Target, a Nudix hydrolase domain-containing protein from Actinomycetes: MDHLARPVSGVGVVLRRDDGRVAIGHRVTAGETPSWSFPGGHLEGAEAPVRTALRELAEETGVVATTGTLFAVCVRTAGSGVTFAVHVPAPAGAELAVTEPHAVDAWTWADPDDLPEPLFAHTAAVQHAWRSPGVQLAGWDLHAVAGGVALDR

Starting design, a 65-residue minibinder: MKHRALDLLSDEEIEVEVPDEILKGKGAKQIEGDDYRILIYKDPKGKSVLLILDEDDNVIAYLEI

The two are predicted to dock like this:
């Protein structure tokens, strides 16, 4: 009987409001210590990460956005984990809805340099790739996307 | 060997040349999902490349990182 390890590959969404605050949710997944995470989800097939980000954003928060920018890939140095980091400008007047309370039971708009703790590890990697480009983060290889648009800080 | 893949940045199909040893996971970091693999490697020009392969080991997606 063989059970393959199931690596986590997905997107982390920096949904950014005009005032610079970002959406962050209180992750309450059973069996895990609660933590705060950006919107996100798993890639489905060969779906482009921006499409995944927009789809998951709508599913998790109700926010419908039409554009995003892939700006980083965060790769765990041990084991298997990849998060594609996508910036999405929040539509004017966007309101965050709790659509999946078994997984995320609250949303808030937070200062990206003062996010609530503890952070989900993949969210911390995305935040670091965004806010501290070029600086090493233990446990992660962080890659800026070549030819992509640098995310304005 | 040349492959046709979705460029994850441009959302357009492109032609990608991938050495056979990379497709077998030699010289690449390999991340396995349920029905796909992700390979990350440096190409001969020194740029880092991410590929997604399907269950049949077809290269279906590409990203320069």
């Amino acid at each position: 009987m063989d059970h393959l390890a199931r690596p986590v590959s997905g997107v982390g969404v920096v949904l950014r409001r005009d005032d610079g605050r970002v959406a962050i949710g209180h992750r309450v997944t059973a069996g895990e210590t609660p933590s705060w995470s950006f919107p996100g989800g798993h890639l489905e097939g060969a779906e482009a990460p921006v499409r995944t980000a927009l789809r998951e954003l709508a599913e998790e928060t109700g926010v419908v956005a039409t554009t995003g920018t892939l700006f980083a890939v965060c790769v765990r140095t041990a084991g298997s984990g990849v998060t594609f980091a996508v910036h999405v400008p929040a539509p004017a007047g966007a309101e965050l809805a709790v659509t999946e309370p078994h997984a995320v039971d609250a949303w808030t708009w937070a200062d990206p340099d003062d996010l609530p703790e503890p952070l989900f590890a993949h969210t911390a990697a995305v935040q670091h790739a965004w806010r501290s480009p070029g600086v090493q983060l233990a446990g992660w290889d962080l890659h800026a996307v070549a030819g992509g648009v640098a995310l304005d800080r | 060997m040349k492959h046709r893949a979705l460029d994850l940045l441009s959302d357009e199909e492109i032609e990608v040349e991938v050495p056979d040893e990379i497709l077998k996971g030699k010289g690449a970091k390999q991340i396995e999902g349920d029905d796909y693999r992700i390979l990350i490697y440096k190409d001969p020009k020194g740029k880092s490349v991410l590929l997604i392969l399907d269950e049949d080991d077809n290269v279906i997606a590409y990203l320069e990182i």

The site spans a largely hydrophobic group of target strand residues (Leu70, Val73, Val75, Val82 and Phe84), the stretch from Ala46 to Pro49, and segments near both termini. The binder meets it with several strands and loops. All structures and binding changes here come from computational prediction rather than laboratory measurement. Each variant carries mutations in the binder and is compared with the reference, the best design up to that point.

## Variant 1: D34N, L63A

Binder Asp34 forms a salt bridge with target Arg6, and binder Leu63 rests against target Leu70 and Val145. The pair of mutations is predicted to diminish binding sharply, and the starting design remains the reference. No reliable complex emerges. Losing the charge, the hydrophobic bulk or both could be responsible.

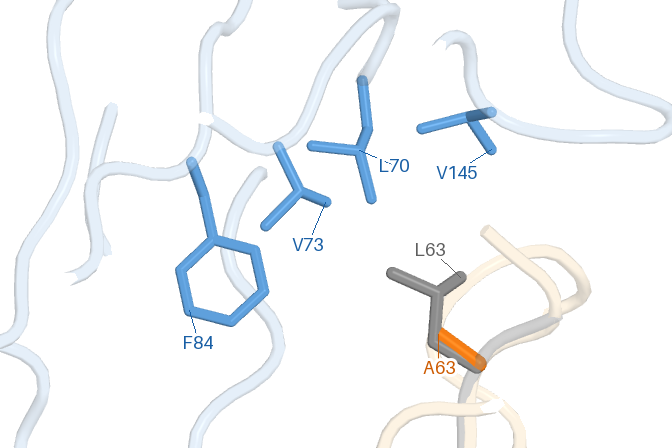
L63A is overlaid on the reference pose near target Leu70, Val73, Phe84 and Val145, with the old side chain gray, the new one orange and target residues blue. Here and below, any dashes link polar atoms that lie close in one sampled model; the text goes by what most predictions agree on, which may be fewer bonds.

## Variant 2: L8Y, I31F, L50K

Binder Leu8 touches target Ala48 and Pro49, Ile31 meets target Ser80 and Val82, and Leu50 lies against target Phe84. Predicted affinity is much lower, and the binder's placement is uncertain. A charged lysine beside the phenylalanine ring is a plausible liability, although either new aromatic residue could also fit poorly.

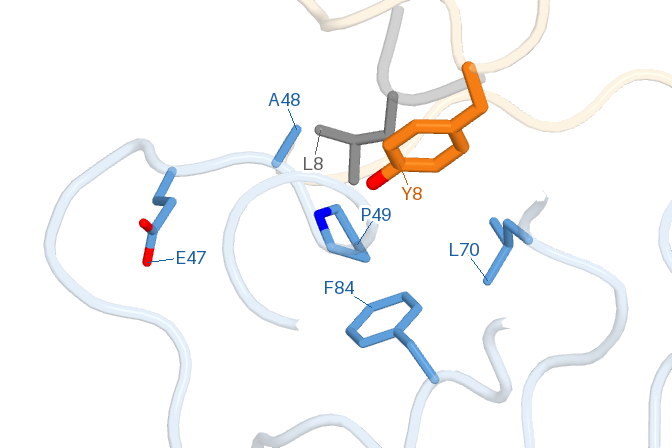
L8Y is shown with target Glu47, Ala48, Pro49, Leu70 and Phe84.

## Variant 3: K45S, L63G, I65A

Binder Lys45 has no persistent partner, whereas Leu63 contacts target Leu70 and Val145, and Ile65 contacts target Val73 and His143. This variant ranks far lower, with no dependable binding geometry. Trimming both hydrophobic side chains probably strips away much of the packing at the binder's C-terminus.

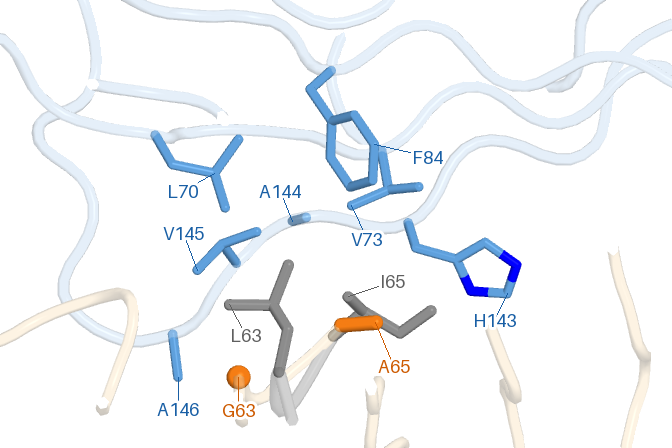
I65A and L63G appear with target Leu70, Val73, Phe84 and His143 through Ala146.

## Variant 4: L6E, K29P

Binder Leu6 only grazes target Ala46. Binder Lys29 lies against target Val75 and hydrogen-bonds to the backbone of target Arg76. The mutations are predicted to diminish binding. Glu6 stays marginal and Pro29 loses its hold on the target, although binder Ile38 now reaches target Val82. Proline cannot donate a hydrogen bond and suits strands poorly, making it the likelier cause.

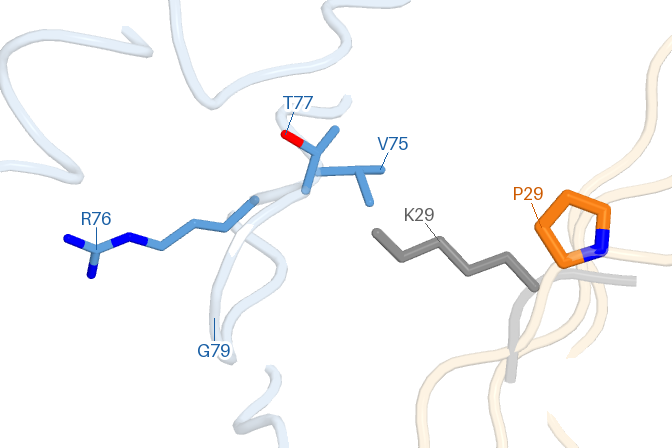
K29P is drawn beside target Val75, Arg76, Thr77 and Gly79.

## Variant 5: L8I, L9M

In a binder loop, Leu8 contacts target Ala48 and Pro49, and Leu9 contacts target Val145 and Gly147. Predicted affinity is lower. Ile8 keeps only target Pro49, and Met9 only target Val145. Both replacements are hydrophobic, so side-chain shape appears to matter in this loop.

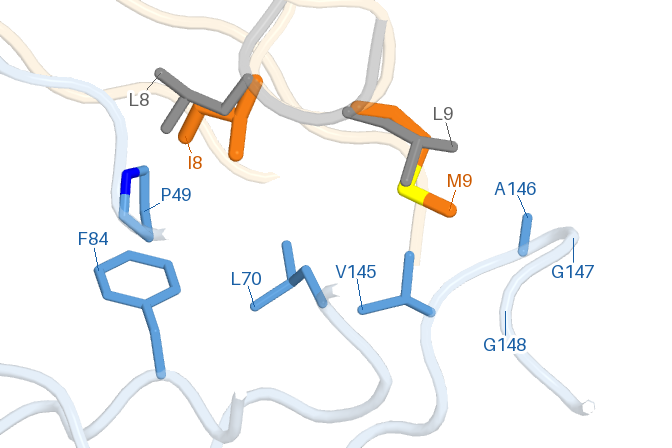
L9M and L8I are shown with target Pro49, Leu70, Phe84 and Val145 through Gly148.

## Variant 6: I31V, L50N

Binder Ile31 sits against target Ser80 and Val82, and Leu50 against target Phe84. The variant ranks much lower, and the model cannot place it with confidence. A polar amide is probably a poor partner for the aromatic ring, though the shorter Val31 may contribute.

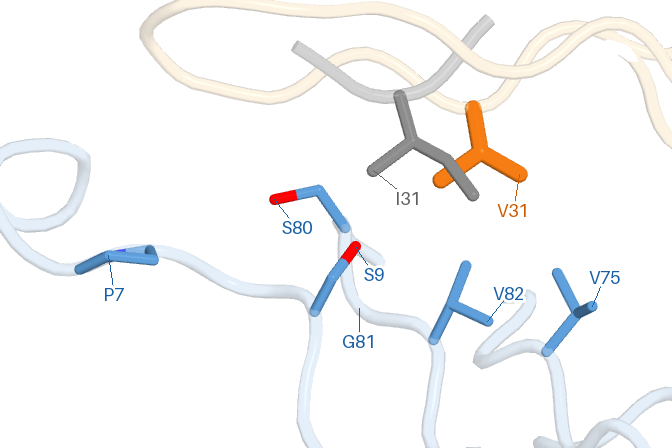
I31V appears with target Pro7, Ser9, Val75, Ser80, Gly81 and Val82.

## Variant 7: G33R, D34H, I38T

Binder Gly33 and Ile38 make no consistent contact, while Asp34 pairs with target Arg6. Predicted affinity is essentially unchanged, so the reference stands. Arg33 reaches target Pro7, and His34 trades the salt bridge for contact with target Ala5. Binder Leu6 also gains target Ala46 and Glu47, and Leu8 gains target Phe84. The salt bridge is therefore either dispensable or offset by these gains.

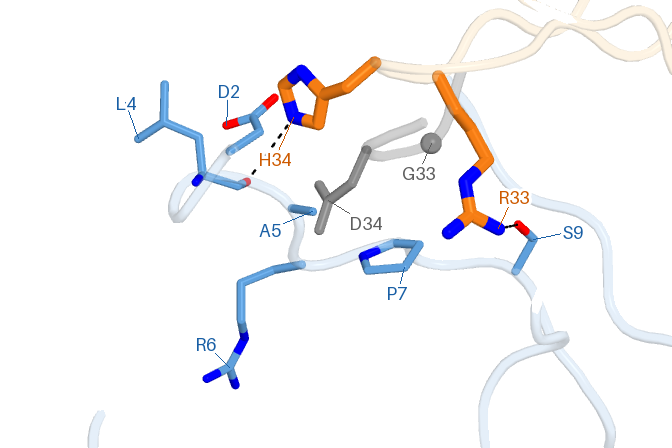
D34H and G33R are drawn with target Asp2, Leu4 through Pro7, and Ser9.

## Variant 8: G33M

Binder Gly33, in the third strand, has no side chain and no stable contact with the target. Methionine here is predicted to boost binding, and this variant becomes the reference. Met33 lies against target Pro7 and Ser9. Elsewhere, binder Leu6 gains target Glu47, Leu8 gains target Phe84, and Asp11 gains target Ala48. The flexible side chain probably fills unused space and may help seat the rest of the binder.

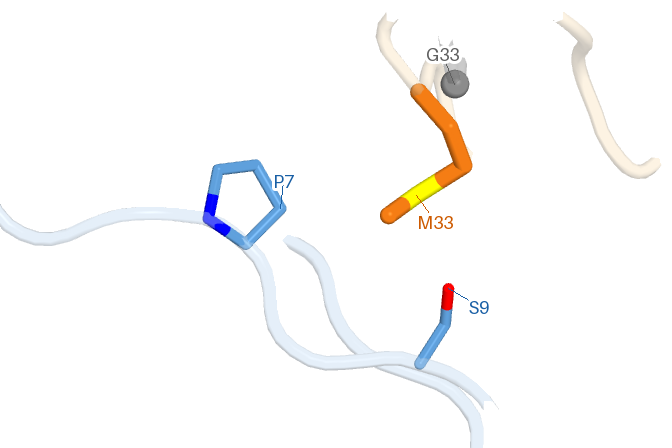
G33M is shown next to target Pro7 and Ser9.

## Variant 9: L9H, D11A, K29H

Binder Leu9 touches target Val145, and Asp11 meets target Ala48 and forms a salt bridge with target Arg51. Binder Lys29 engages target Val75 and the Arg76 backbone. Predicted affinity is far lower, and no convincing complex forms. Hydrophobic packing, a charge pair and a hydrogen bond are all put at risk together, so their effects cannot be separated.

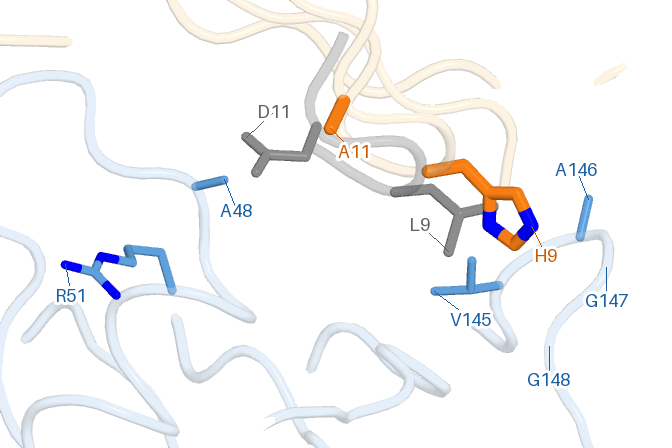
L9H and D11A appear with target Ala48, Arg51 and Val145 through Gly148.

## Variant 10: L8F, L63F

Binder Leu8 contacts target Pro49 and Phe84, and Leu63 contacts target Leu70 and Phe84. The variant ranks much lower. Phe8 adds target Leu43 and Ala48, while Phe63 leaves target Phe84 and lies among Leu70, Val73 and Val145. Binder Ile31 loses target Val82, and Glu64 loses its packing against target Ala146. The ring at 63 may displace the binder's last strand, though this pair alone cannot establish that.

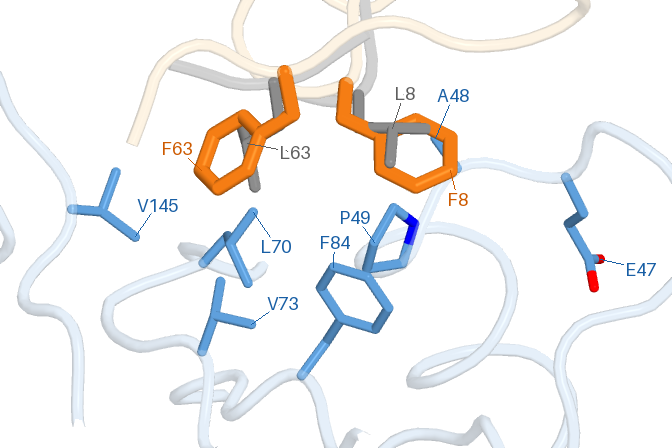
L8F and L63F are drawn with target Glu47, Ala48, Pro49, Leu70, Val73, Phe84 and Val145.

## Variant 11: K24A, M33Q, L50I

Binder Lys24 has no regular partner, Met33 touches target Pro7 and Ser9, and Leu50 touches target Phe84. Together the mutations are predicted to diminish binding. Ala24 remains uninvolved, and Gln33 moves to target Ser80 and Gly81, hydrogen-bonding to the Gly81 backbone. Ile50 leaves target Phe84 for Val73 and His143, and binder Glu64 loses its packing against target Ala146. These shifts suggest an altered fit, possibly caused by isoleucine's branching near the backbone.

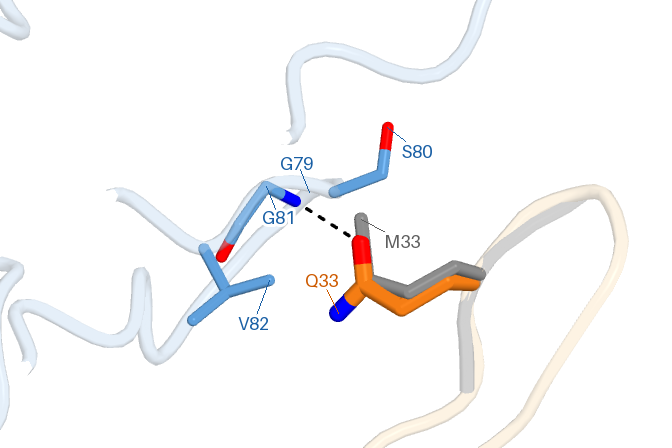
M33Q is shown with target Gly79 through Val82, the old binder overlaid on the new pose.

## Variant 12: L9I, E64R

Binder Leu9 rests on target Val145. Binder Glu64 contacts target Ala146, and their backbones share a hydrogen bond. Predicted affinity is substantially lower. Ile9 only brushes target Leu70 and Val145, and Arg64 disengages. Arginine could make the same backbone bond, so its loss suggests that the strand has shifted.

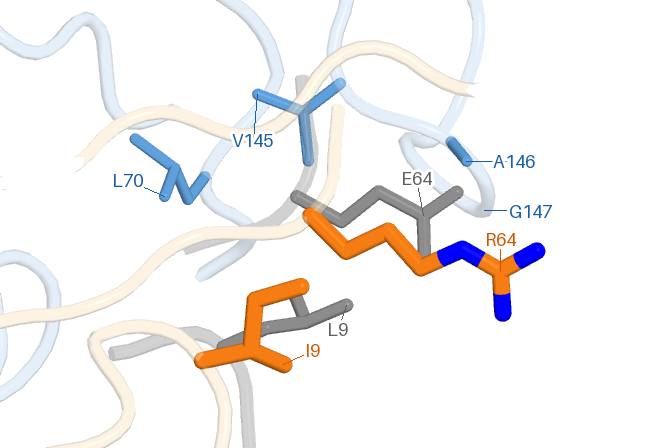
L9I and E64R appear with target Leu70, Val145, Ala146 and Gly147.

## Variant 13: D11L, L50K, I60V

Binder Asp11 contacts target Ala48 and pairs with target Arg51, and Leu50 meets target Phe84. Binder Ile60 touches target Ala46. This combination ranks far lower and yields no trustworthy arrangement. It removes a salt bridge and again puts a charge at a hydrophobic contact, either of which could explain the result.

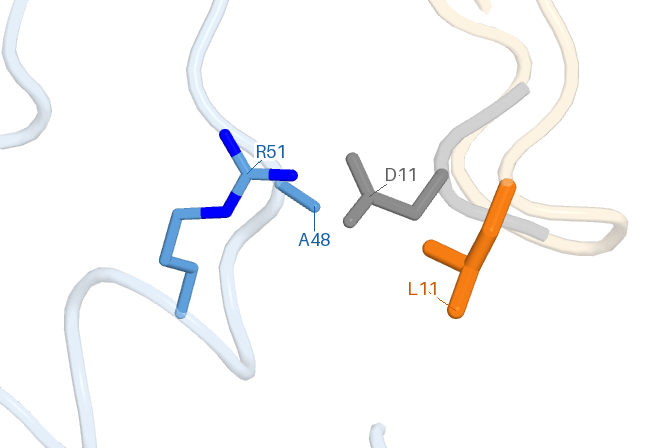
D11L is overlaid on the reference pose beside target Ala48 and Arg51.

## Variant 14: L6I, L8V

Binder Leu6 lies against target Ala46 and Glu47, and Leu8 against target Pro49 and Phe84. The mutations are predicted to diminish binding strongly. Ile6 loses contact, and Val8 retains only target Pro49. Binder Asp11 also loses target Ala48, and Leu63 loses target Phe84. Valine seems too short to span the space between the target's proline and phenylalanine, although Ile6 may share the responsibility.

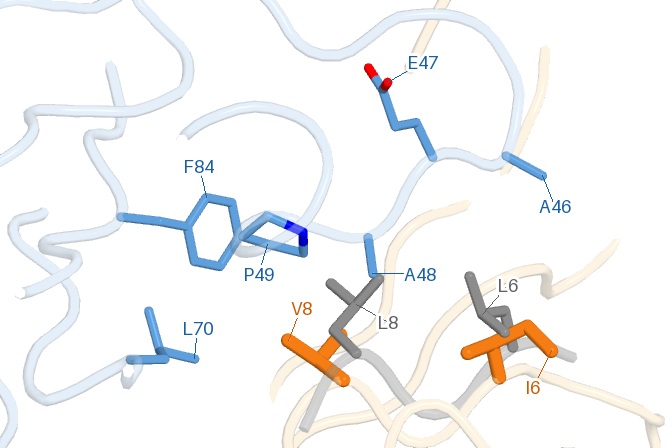
L8V and L6I are drawn with target Ala46 through Pro49, Leu70 and Phe84.

## Variant 15: L8A, S48Y, E64I

Binder Leu8 bridges target Pro49 and Phe84, Ser48 has no lasting contact, and Glu64 pairs with the backbone of target Ala146. Predicted affinity is much lower, and the binding mode is unresolved. Alanine at 8 probably leaves a gap, but the other mutations cannot be excluded as causes.

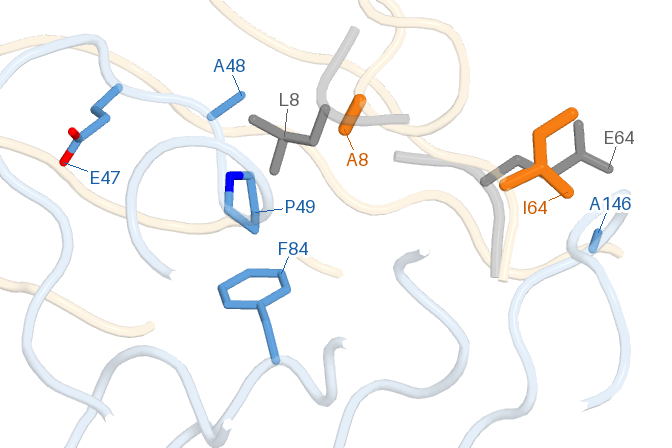
L8A and E64I are shown with target Glu47, Ala48, Pro49, Phe84 and Ala146.

## Variant 16: K29Q, L50S, L63F

Binder Lys29 engages target Val75 and the Arg76 backbone. Binder Leu50 and Leu63 both touch target Phe84, and Leu63 also meets target Leu70. The variant ranks far lower, without a credible docked structure. Shrinking one partner of target Phe84 while enlarging another plausibly disrupts this cluster, and Gln29 may add to the loss.

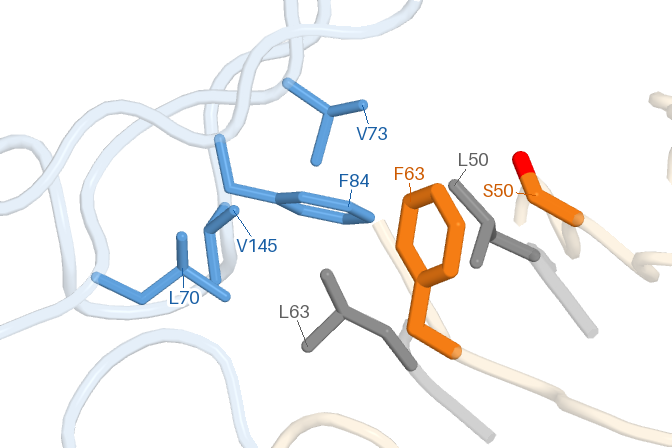
L63F and L50S appear with target Leu70, Val73, Phe84 and Val145.

## Variant 17: L8F, D11E

Binder Leu8 touches target Pro49 and Phe84, while Asp11 meets target Ala48 and forms a salt bridge with target Arg51. Predicted affinity is higher, and the variant becomes the reference. Phe8 adds target Leu43 and Ala48. Glu11 keeps the salt bridge and now also lies along target Arg51, although binder Leu6 loses target Glu47. The ring probably fills the hydrophobic recess better, and the longer acid may suit the arginine, but neither is tested alone. Since variant 10 also carries L8F, L63F is the likelier liability there.

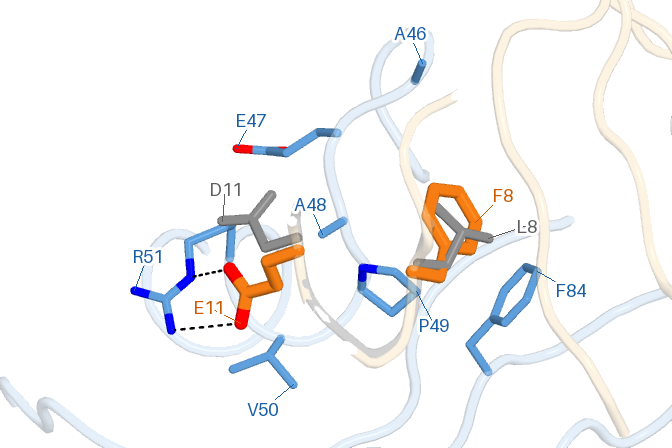
L8F and D11E are drawn with target Ala46 through Arg51 and Phe84.

## Variant 18: M33Q, I38Y, S48N

Binder Met33 contacts target Pro7 and Ser9, Ile38 contacts target Val82, and Ser48 has no stable partner. The mutations are predicted to boost binding, and all are carried into the new reference. Gln33 meets target Val8 and Val82 and hydrogen-bonds to the Val82 backbone. Tyr38 spans target Val82 and Phe84, while Asn48 stays uninvolved. Binder Lys29 exchanges target Val75 for a salt bridge with target Asp141, and Tyr36 loses a hydrogen bond to target Ser9. The new backbone bond and aromatic packing may both help, but M33Q also occurs in the lower-ranked variant 11, so any benefit may depend on its neighbors.

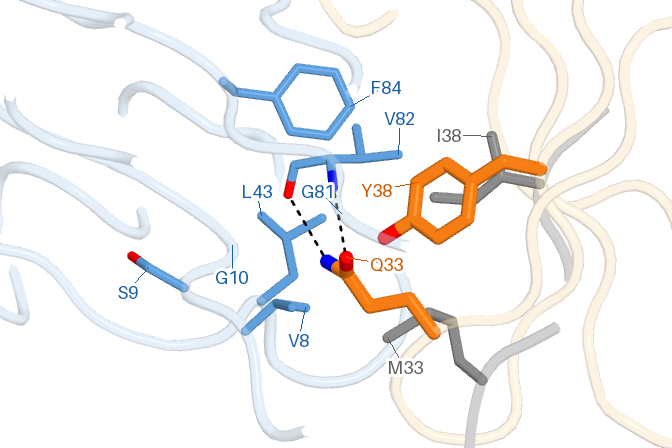
M33Q and I38Y are shown with target Val8, Ser9, Gly10, Leu43, Gly81, Val82 and Phe84.

## Variant 19: F8L, L9M, Q33M

Binder Phe8 sits among target Leu43, Ala48, Pro49 and Phe84, and Leu9 touches target Val145. Binder Gln33 contacts target Val8 and hydrogen-bonds to the target's Val82 backbone. The variant ranks lower and is not retained. Leu8 keeps only target Pro49 and Phe84, Met9 keeps target Val145, and binder Leu50 loses target Phe84. Met33 spreads across target Pro7 to Ser9 and Ser80 to Val82 without the backbone bond, while binder Tyr38 gains a hydrogen bond to target Ser9. These gains apparently do not offset the losses.

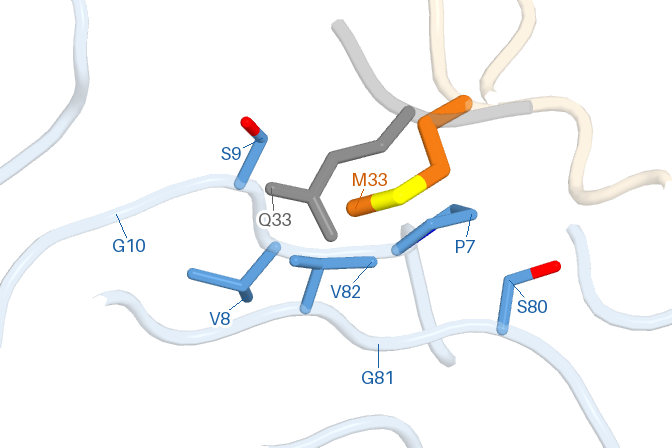
Q33M appears with target Pro7 through Gly10 and Ser80 through Val82.

## Final design

Variant 18 is the best design overall: MKHRALDFLSEEEIEVEVPDEILKGKGAKQIEQDDYRYLIYKDPKGKNVLLILDEDDNVIAYLEI

It differs from the start by L8F, D11E, G33Q, I38Y and S48N. Its predicted affinity is much higher, and its interface is modelled with confidence.

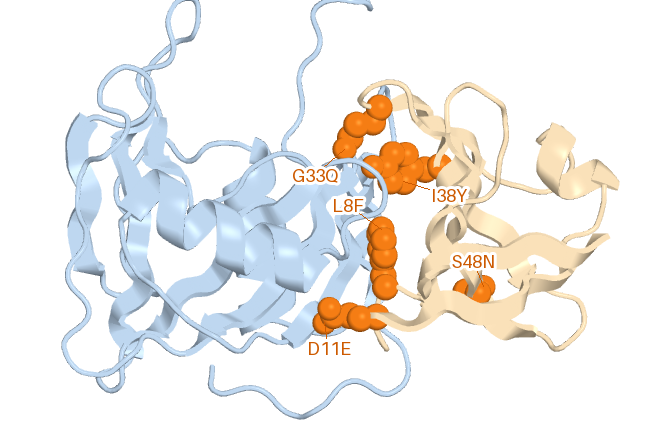
The final complex is shown with the target pale blue, the binder pale orange and side chains that differ from the start as orange spheres.

## What the predictions favor

The predictions favor a hydrophobic cluster around target Phe84, formed by binder Phe8, Tyr38, Leu50 and Leu63. Position 8 suits a phenylalanine that also reaches target Leu43, Ala48 and Pro49. Positions 50 and 63 favor leucine, as every variant replacing either ranks lower, though always alongside other mutations. Binder Leu9 against target Val145, and Ile31 and Ile40 against target Val75, extend the nonpolar surface.

Around this core, the predictions favor an acid at binder position 11 for target Arg51 and a lysine at 29 for target Asp141. Position 33 benefits from a side chain: methionine improves on glycine, and the final glutamine adds a hydrogen bond to the target's Val82 backbone. The binder's last strand should keep the backbone pairing of Glu64 with target Ala146.

Changes to avoid, judging from these combined mutations, include small or beta-branched residues at binder position 8, polar or charged residues at 50, much smaller or aromatic residues at 63, proline at 29 and loss of the charge at 11.